Designing a Nanobody Against a CheW-like Domain

The target was a bacterial CheW-like domain-containing protein.

Target sequence: MMILPFTIDDSRYCINIDNVVEVIPFVKITPIPKSSEHLKGLINFRGSLIPVFDLAYYLKQHYTNIYLSTRIIVVRDTDVPEIEFGIISEEVSETFSLDSKFQEEKINSYTAHPFIDEVFLIDFEMVHLVNLKKLITTIENYL

Starting nanobody, numbered sequentially along the chain: EVQLVESGGGLVQAGGSLRLSCVASGITKKKMFRAWYRQPPGNERDWVATIIGSFRFYADSVKGRFTVSRDNAKNTLYLQMNSLEPEDTATYYCWDFFGDIWGQGTLVTVSS

Co-folded model of the target and the binder:
């Protein structure tokens, strides 16, 4: 399984690359005036408006700080391609392949949030696997 | 150039229902660019609802009573308003994000 690792608030996450459309530099996110606080705003992605959500808000009840390394990860549901949105990340790392060796060393005992499937130990660092479908459900519960 | 026209407003008794429509004309392919706002008499304009892709967003004051939807073939955005209350009395506007364009509005009056 190929994954895209990324960082939110000093914690490491990853997502299946099959759900990643593109990683783009941070661009100004246009808020919808007086709209829901659960929606960071909109960006123009390839001529279409997509919503952008800040996972730090869902994980830790605050918004991500913006750094030069900050990126927007555009994700899409593989089964329902109309579901397309941006995720803010403080840093995105190079993709790599999880092999059977890494999967055998996964930590199954704990997930802090409903959209985290598994936790892997990779190079002495805990990496939390985001399940996109469960993330979508989480976002929808707040809408 | 995109033009927005709201319709469906009127006088209704409390507890009643109305369906508002917003028809877009001109060159538009981006149906997710439209939201509903309302301006109560003597007050500022407030956000009501929007639809972006498959996501629907609502102001807390209307959740469970209002439903936003769209018909892509007709370039039309809808707002189904149920269980109307006197505080829902306002001029309702459709807004297009991409063109930053407002319609002329449709007046909804909810009598007690």
């Amino acid at each position: 399984m190929m994954i895209l690792p990324f960082t939110i608030d000093d914690s490491r996450y990853c997502i299946n690359i099959d759900n990643v459309v593109e990683v783009i530099p941070f661009v100004k996110i246009t808020p919808i005036p007086k709209s829901s606080e659960h929606l960071k705003g909109l960006i123009n992605f390839r001529g279409s408006l997509i919503p952008v959500f800040d996972l730090a808000y869902y994980l830790k009840q605050h918004y991500t700080n913006i750094y030069l390394s900050t990126r927007i990860i555009v994700v899409r549901d593989t089964d329902v391609p109309e579901i397309e949105f941006g995720i803010i990340s403080e840093e995105v790392s190079e993709t790599f392949s999880l092999d059977s060796k890494f999967q055998e060393e996964k930590i199954n005992s704990y997930t802090a949030h409903p959209f985290i499937d598994e936790v892997f130990l990779i190079d002495f660092e805990m990496v939390h696997l985001v399940n996109l479908k469960k993330l979508i459900t989480t976002i929808e519960n707040y809408l | 150039e995109v033009q927005l026209v709201e319709s469906g407003g009127g006088l209704v008794q409390a507890g009643g229902s109305l369906r508002l429509s917003c028809v877009a004309s001109g060159i538009t392919k981006k149906k997710m660019f439209r939201a509903w706002y309302r301006q109560p008499p003597g007050n500022e304009r407030d956000w009501v609802a929007t639809i972006i892709g498959s996501f629907r967003f609502y102001a807390d004051s209307v959740k469970g009573r209002f439903t936003v939807s769209r018909d892509n073939a007709k370039n039309t955005l809808y707002l189904q308003m149920n269980s109307l209350e006197p505080e829902d009395t306002a001029t309702y506007y459709c807004w297009d994000f991409f063109g930053d364009i407002w319609g002329q509005g449709t007046l909804v009056t909810v009598s007690s």

All structures and binding effects were predictions from modelled complexes, not measurements.

Round 1. The nanobody mutations I52L in CDR2 and F97M in CDR3 left predicted binding unchanged. Leucine, an isomer of isoleucine, kept the contacts with target L42 and P51. M97 still reached target L42 but not T30, and nanobody F33 lost target L49. Similar nonpolar groups apparently sufficed, and the starting design remained the incumbent.

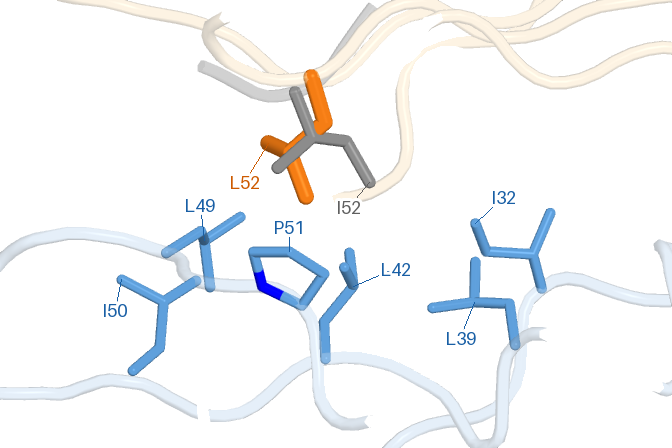
I52L is shown near target L42 and P51, with the old side chain gray, the new one orange and target residues blue. Dashes in these pictures mark polar contacts in a single prediction; the text counts only contacts that most of the models share.

Round 2. With K30Y in CDR1 and I52Q, computed binding went down. The variant could not be placed reliably on the target. Nanobody K30 had made no lasting contact, whereas I52 had rested against target L42 and P51. A polar amide may have suited that oily patch poorly, although K30Y could have contributed. Both mutations were discarded.

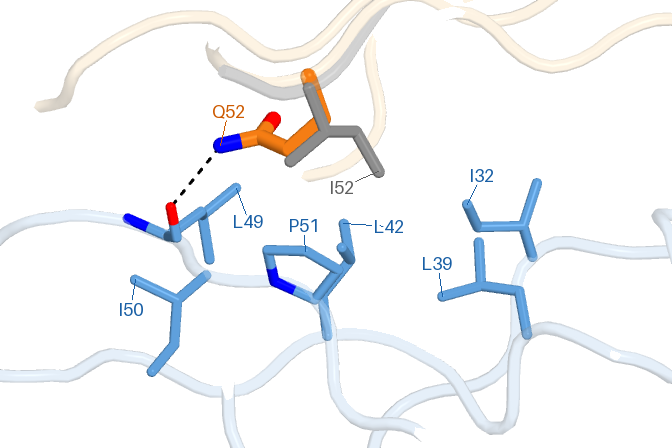
I52Q is shown with target L42, L49 and P51.

Round 3. F55W in CDR2 and F98W in CDR3 together improved predicted binding. Nanobody F55 had lain against target P51, F53, I83, F85, I139, E140 and L143. The larger indole ring kept these neighbors and added I136, plausibly covering the largely hydrophobic site more fully. W98 reached target L49, where F98 had lacked a stable partner. This variant became the incumbent.

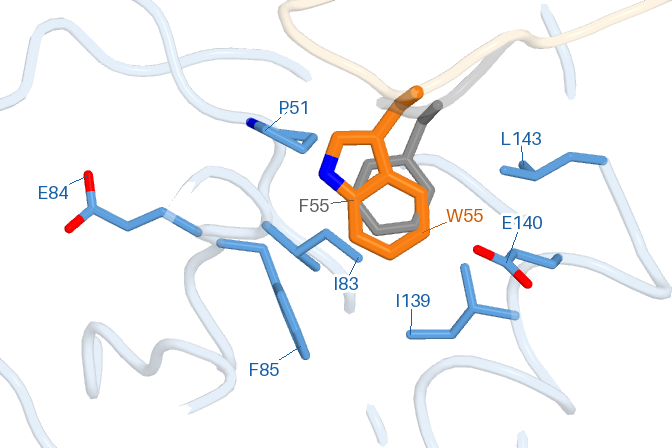
F55W is shown among target P51, I83, F85, I139, E140 and L143.

Round 4. The CDR2 pair W55K and F57N was predicted to be severely damaging and was rejected. No dependable binding arrangement emerged. Nanobody W55 had occupied its broad site, with F57 alongside against target L39, F53 and L143. Exchanging both rings for charged or polar groups probably left this nonpolar surface without a suitable partner.

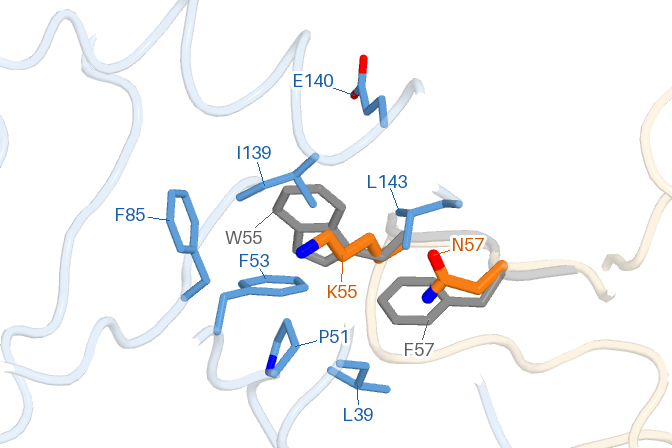
W55K and F57N are overlaid on the earlier design's pose, near target L39, F53, F85 and L143.

Round 5. W98N was tolerated in the prediction. Tryptophan had leaned on target L49, which the small, polar asparagine only grazed. That contact therefore seemed dispensable, pointing to F55W as the likelier source of the gain in round 3. The incumbent kept W98.

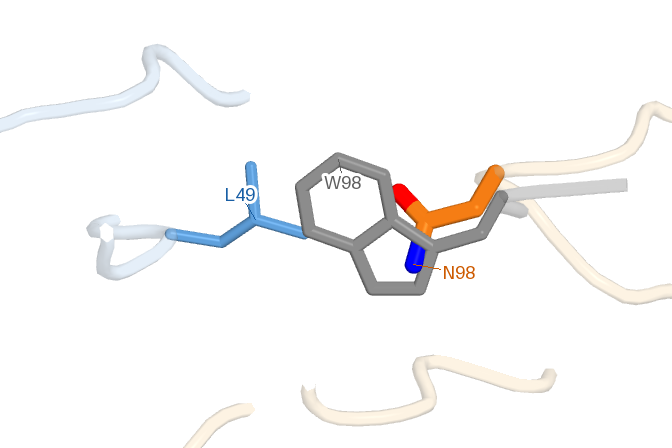
W98N is shown beside target L49.

Round 6. Combining F57Y and Y58M in CDR2 reduced predicted binding. Y57 formed hydrogen bonds with target S36, including its backbone, and retained L39 and L143 but lost F53. Nanobody residue 58 brushed target L143 before and after, while W98 gained target N44. The new hydrogen bonds may not have repaid the cost of removing water from the hydroxyl, though Y58M could also have been responsible. Neither mutation was kept.

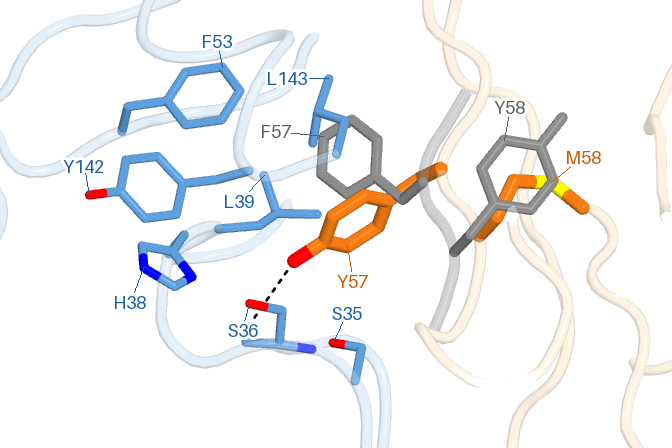
F57Y and Y58M are shown with target S36, L39, F53 and L143.

Round 7. A variant carrying W55A and R56F in CDR2 came out far behind in the prediction, with its placement on the target uncertain. Nanobody R56 had only skimmed target L143, whereas W55 had contacted a wide surface. Alanine's methyl group presumably left most of that surface uncovered, and a ring next door did not rescue the design. The incumbent stood.

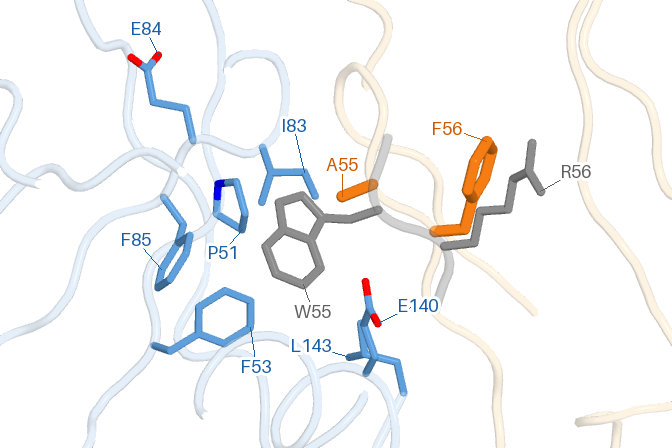
W55A and R56F are overlaid on the earlier design's pose, near target P51, F53, F85 and L143.

Round 8. Computed binding fell steeply with I52W and F57Y, and both were dropped. The model found no convincing complex. Because the Y57 variant of round 6 had still docked, suspicion fell mainly on W52. An indole may have been too bulky for the space by target L42 and P51, which had accepted isoleucine and leucine.

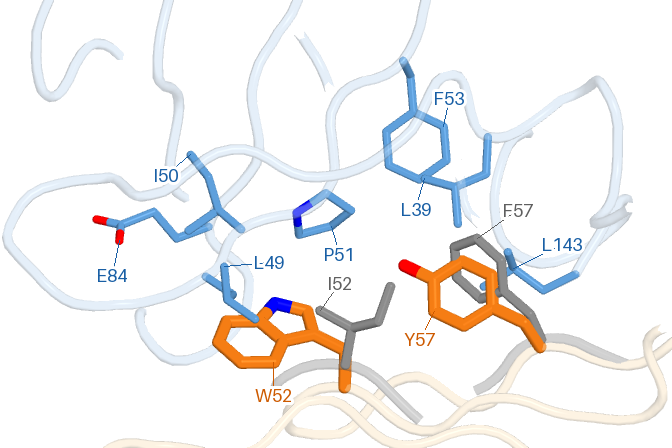
I52W and F57Y are shown with target L39, L49, P51, F53 and L143.

Round 9. F33V in CDR1, paired with S54I in CDR2, was predicted to be advantageous. The smaller V33 kept target L42 and L49 but gave up I32, which nanobody W95 now contacted. S54 had scarcely reached target E82 and I83, whereas I54 settled against I83. Either the repacking or the added hydrophobic contact could have explained the gain, and both mutations entered the incumbent.

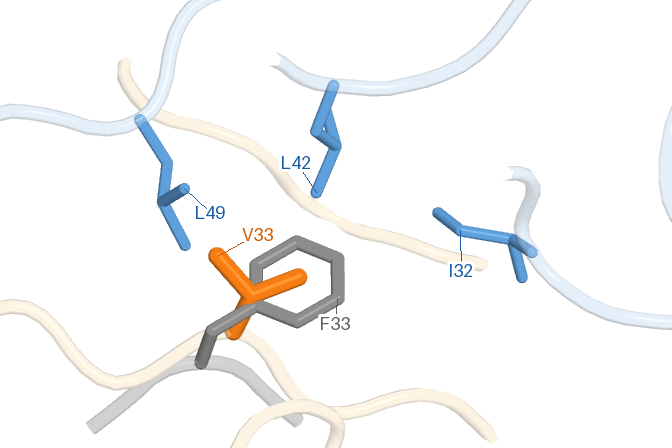
F33V is shown with target I32, L42 and L49.

Round 10. On its own, F57M raised computed binding and was carried forward. Methionine retained target L39 and L143 but lost F53, and nanobody K63 no longer packed against target L143. These losses did not explain the gain. A flexible, nonpolar chain may simply have fitted more comfortably than a rigid ring.

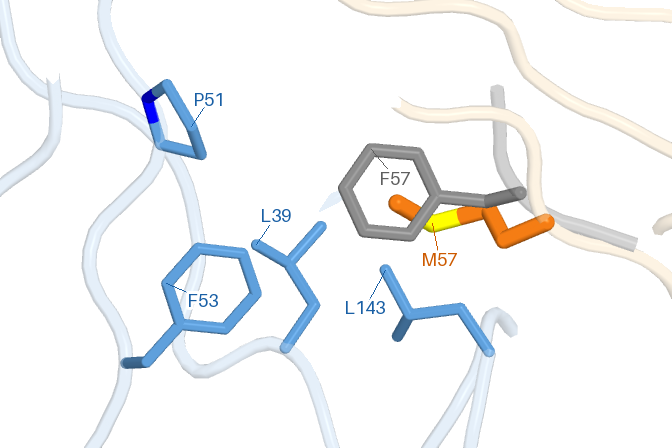
F57M is shown with target L39, F53 and L143.

Round 11. Predicted binding was essentially unchanged by V33I. Isoleucine met target L42 and L49 just as valine had, so its extra carbon appeared to be accommodated without benefit. V33 stayed in the incumbent.

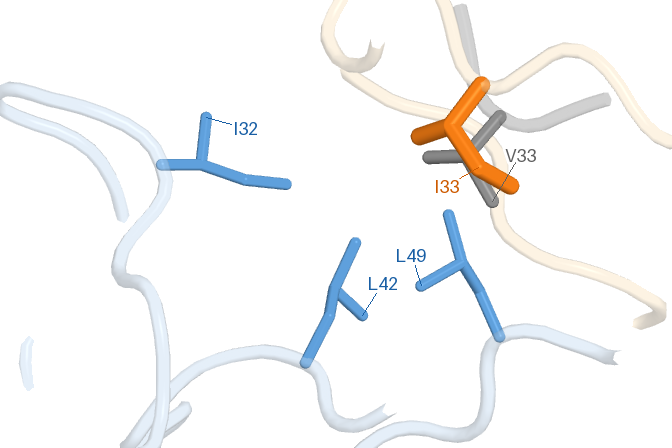
V33I is shown with target I32, L42 and L49.

Round 12. K31T in CDR1 and W55I greatly reduced predicted binding and were not retained. The nanobody lost only a marginal contact with target S48 at position 31, but I55 kept just target F53 from the whole tryptophan site. Nanobody F97 also lost target I32, while Y58 gained a backbone hydrogen bond to target L143. Hydrophobicity alone seemed insufficient at position 55, where every variant lacking a ring had fared badly, albeit always with a second mutation.

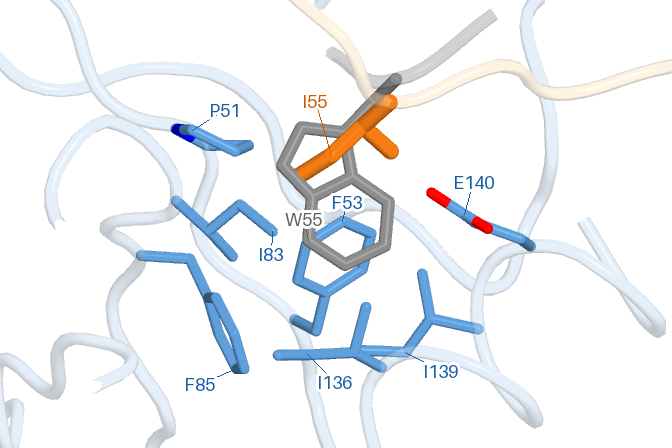
W55I is shown among target P51, F53, F85, I136, I139 and E140.

Round 13. The prediction put K31Y with F97Q far behind the incumbent, which was kept. Y31 had no persistent target partner. Q97 retained target T30 and L42 but lost I32 and L49. Nanobody V33 lost target L42 and L49, and W55 lost I136, although nanobody R34 and I52 picked up target L49 and I50, respectively. A polar amide may have unsettled this hydrophobic cluster, but its effect was not separated from that of K31Y.

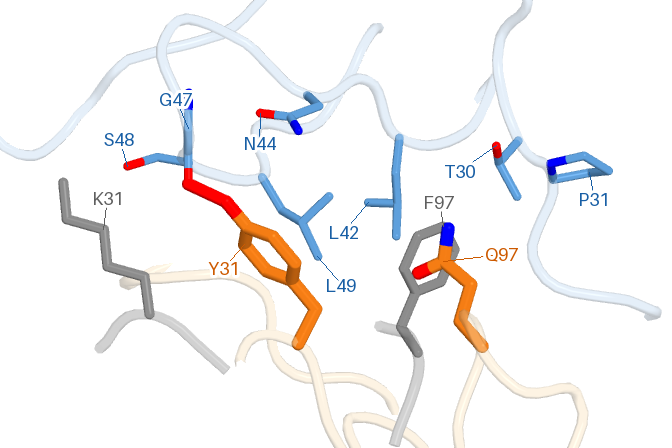
F97Q and K31Y are shown with target T30, L42, S48 and L49.

Round 14. The single CDR2 mutation T50I sent computed binding sharply down and was rejected. Both side chains contacted target I32, but the surroundings changed: nanobody V33 lost target L42, W55 lost I136 and F97 lost I32, while M57 gained F53. The larger isoleucine may have wedged the surfaces out of register, or threonine's hydroxyl may have supported the nanobody's local structure.

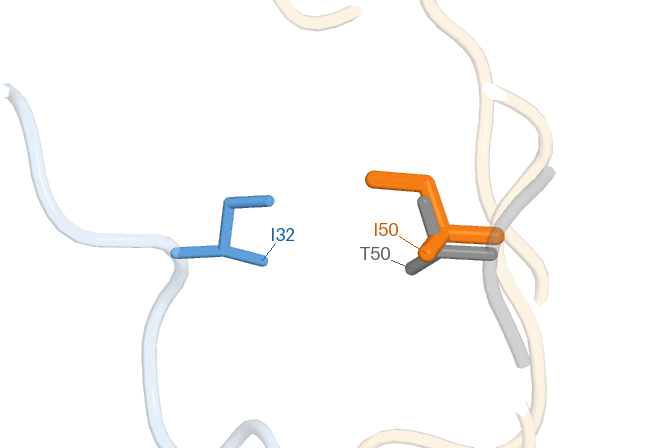
T50I is shown beside target I32.

Round 15. The CDR3 pair F97L and W98V was predicted to be tolerated. L97 kept target T30 and L42 while losing I32 and L49. V98 lost target N44 and only grazed L49, and nanobody W95 lost target I32. Since L97 had the same partners as Q97 in round 13, nonpolar character seemed to matter more here than a ring. The incumbent was unchanged.

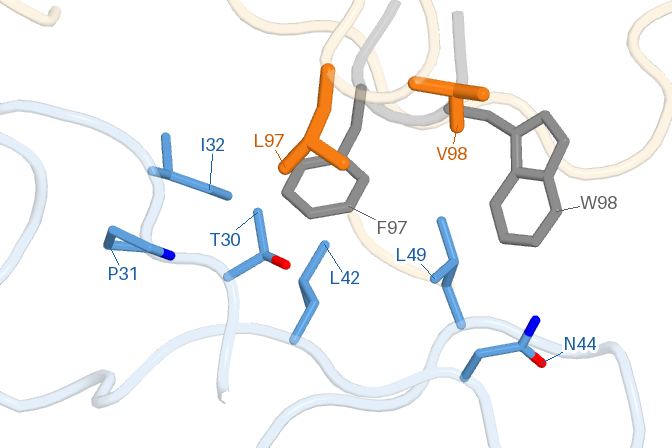
F97L and W98V are shown with target T30, I32, L42, N44 and L49.

The best design was the one from round 10, carrying F33V, S54I, F55W, F57M and F98W. Its predicted binding was greatly improved over the start, and its interface was modelled with confidence.

Final nanobody: EVQLVESGGGLVQAGGSLRLSCVASGITKKKMVRAWYRQPPGNERDWVATIIGIWRMYADSVKGRFTVSRDNAKNTLYLQMNSLEPEDTATYYCWDFWGDIWGQGTLVTVSS

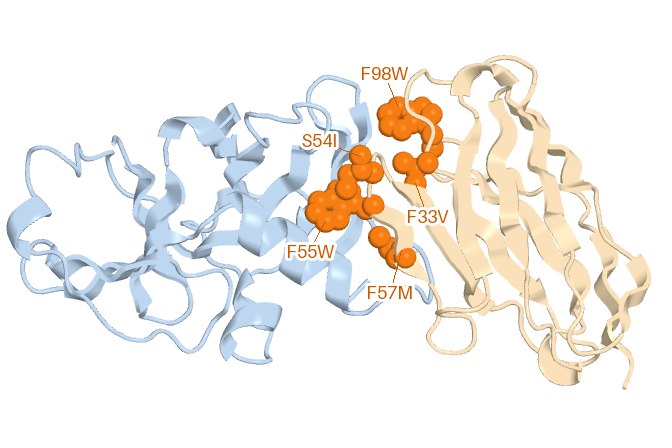
The final complex is shown with the target pale blue, the nanobody pale orange and the side chains that differ from the start as orange spheres.

Overall, the predictions favored nonpolar side chains matched in size to their sites. Foremost was a large aromatic at nanobody position 55, best filled by tryptophan, against target P51, F53, F85, I136, I139, E140 and L143. Beside it, they favored methionine at 57 against target L39 and L143, and isoleucine or leucine at 52 against L42 and P51. The best design also paired I54 with target I83. Around target I32, L42 and L49, the preferred nanobody residues were valine or isoleucine at 33, threonine at 50 and a nonpolar residue at 97, while position 98 was permissive.

The framework contacts persisted but were never tested by mutation: nanobody E44 and D46 formed salt bridges with target K34, Y37 and R45 made hydrogen bonds to target P33 and K34, and W47 lay along target K34 to S36. The predictions argued against isoleucine at nanobody position 50 and, on evidence from paired mutations, against non-aromatic residues at 55, a bulky ring at 52, and polar groups at 52, 57 or 97.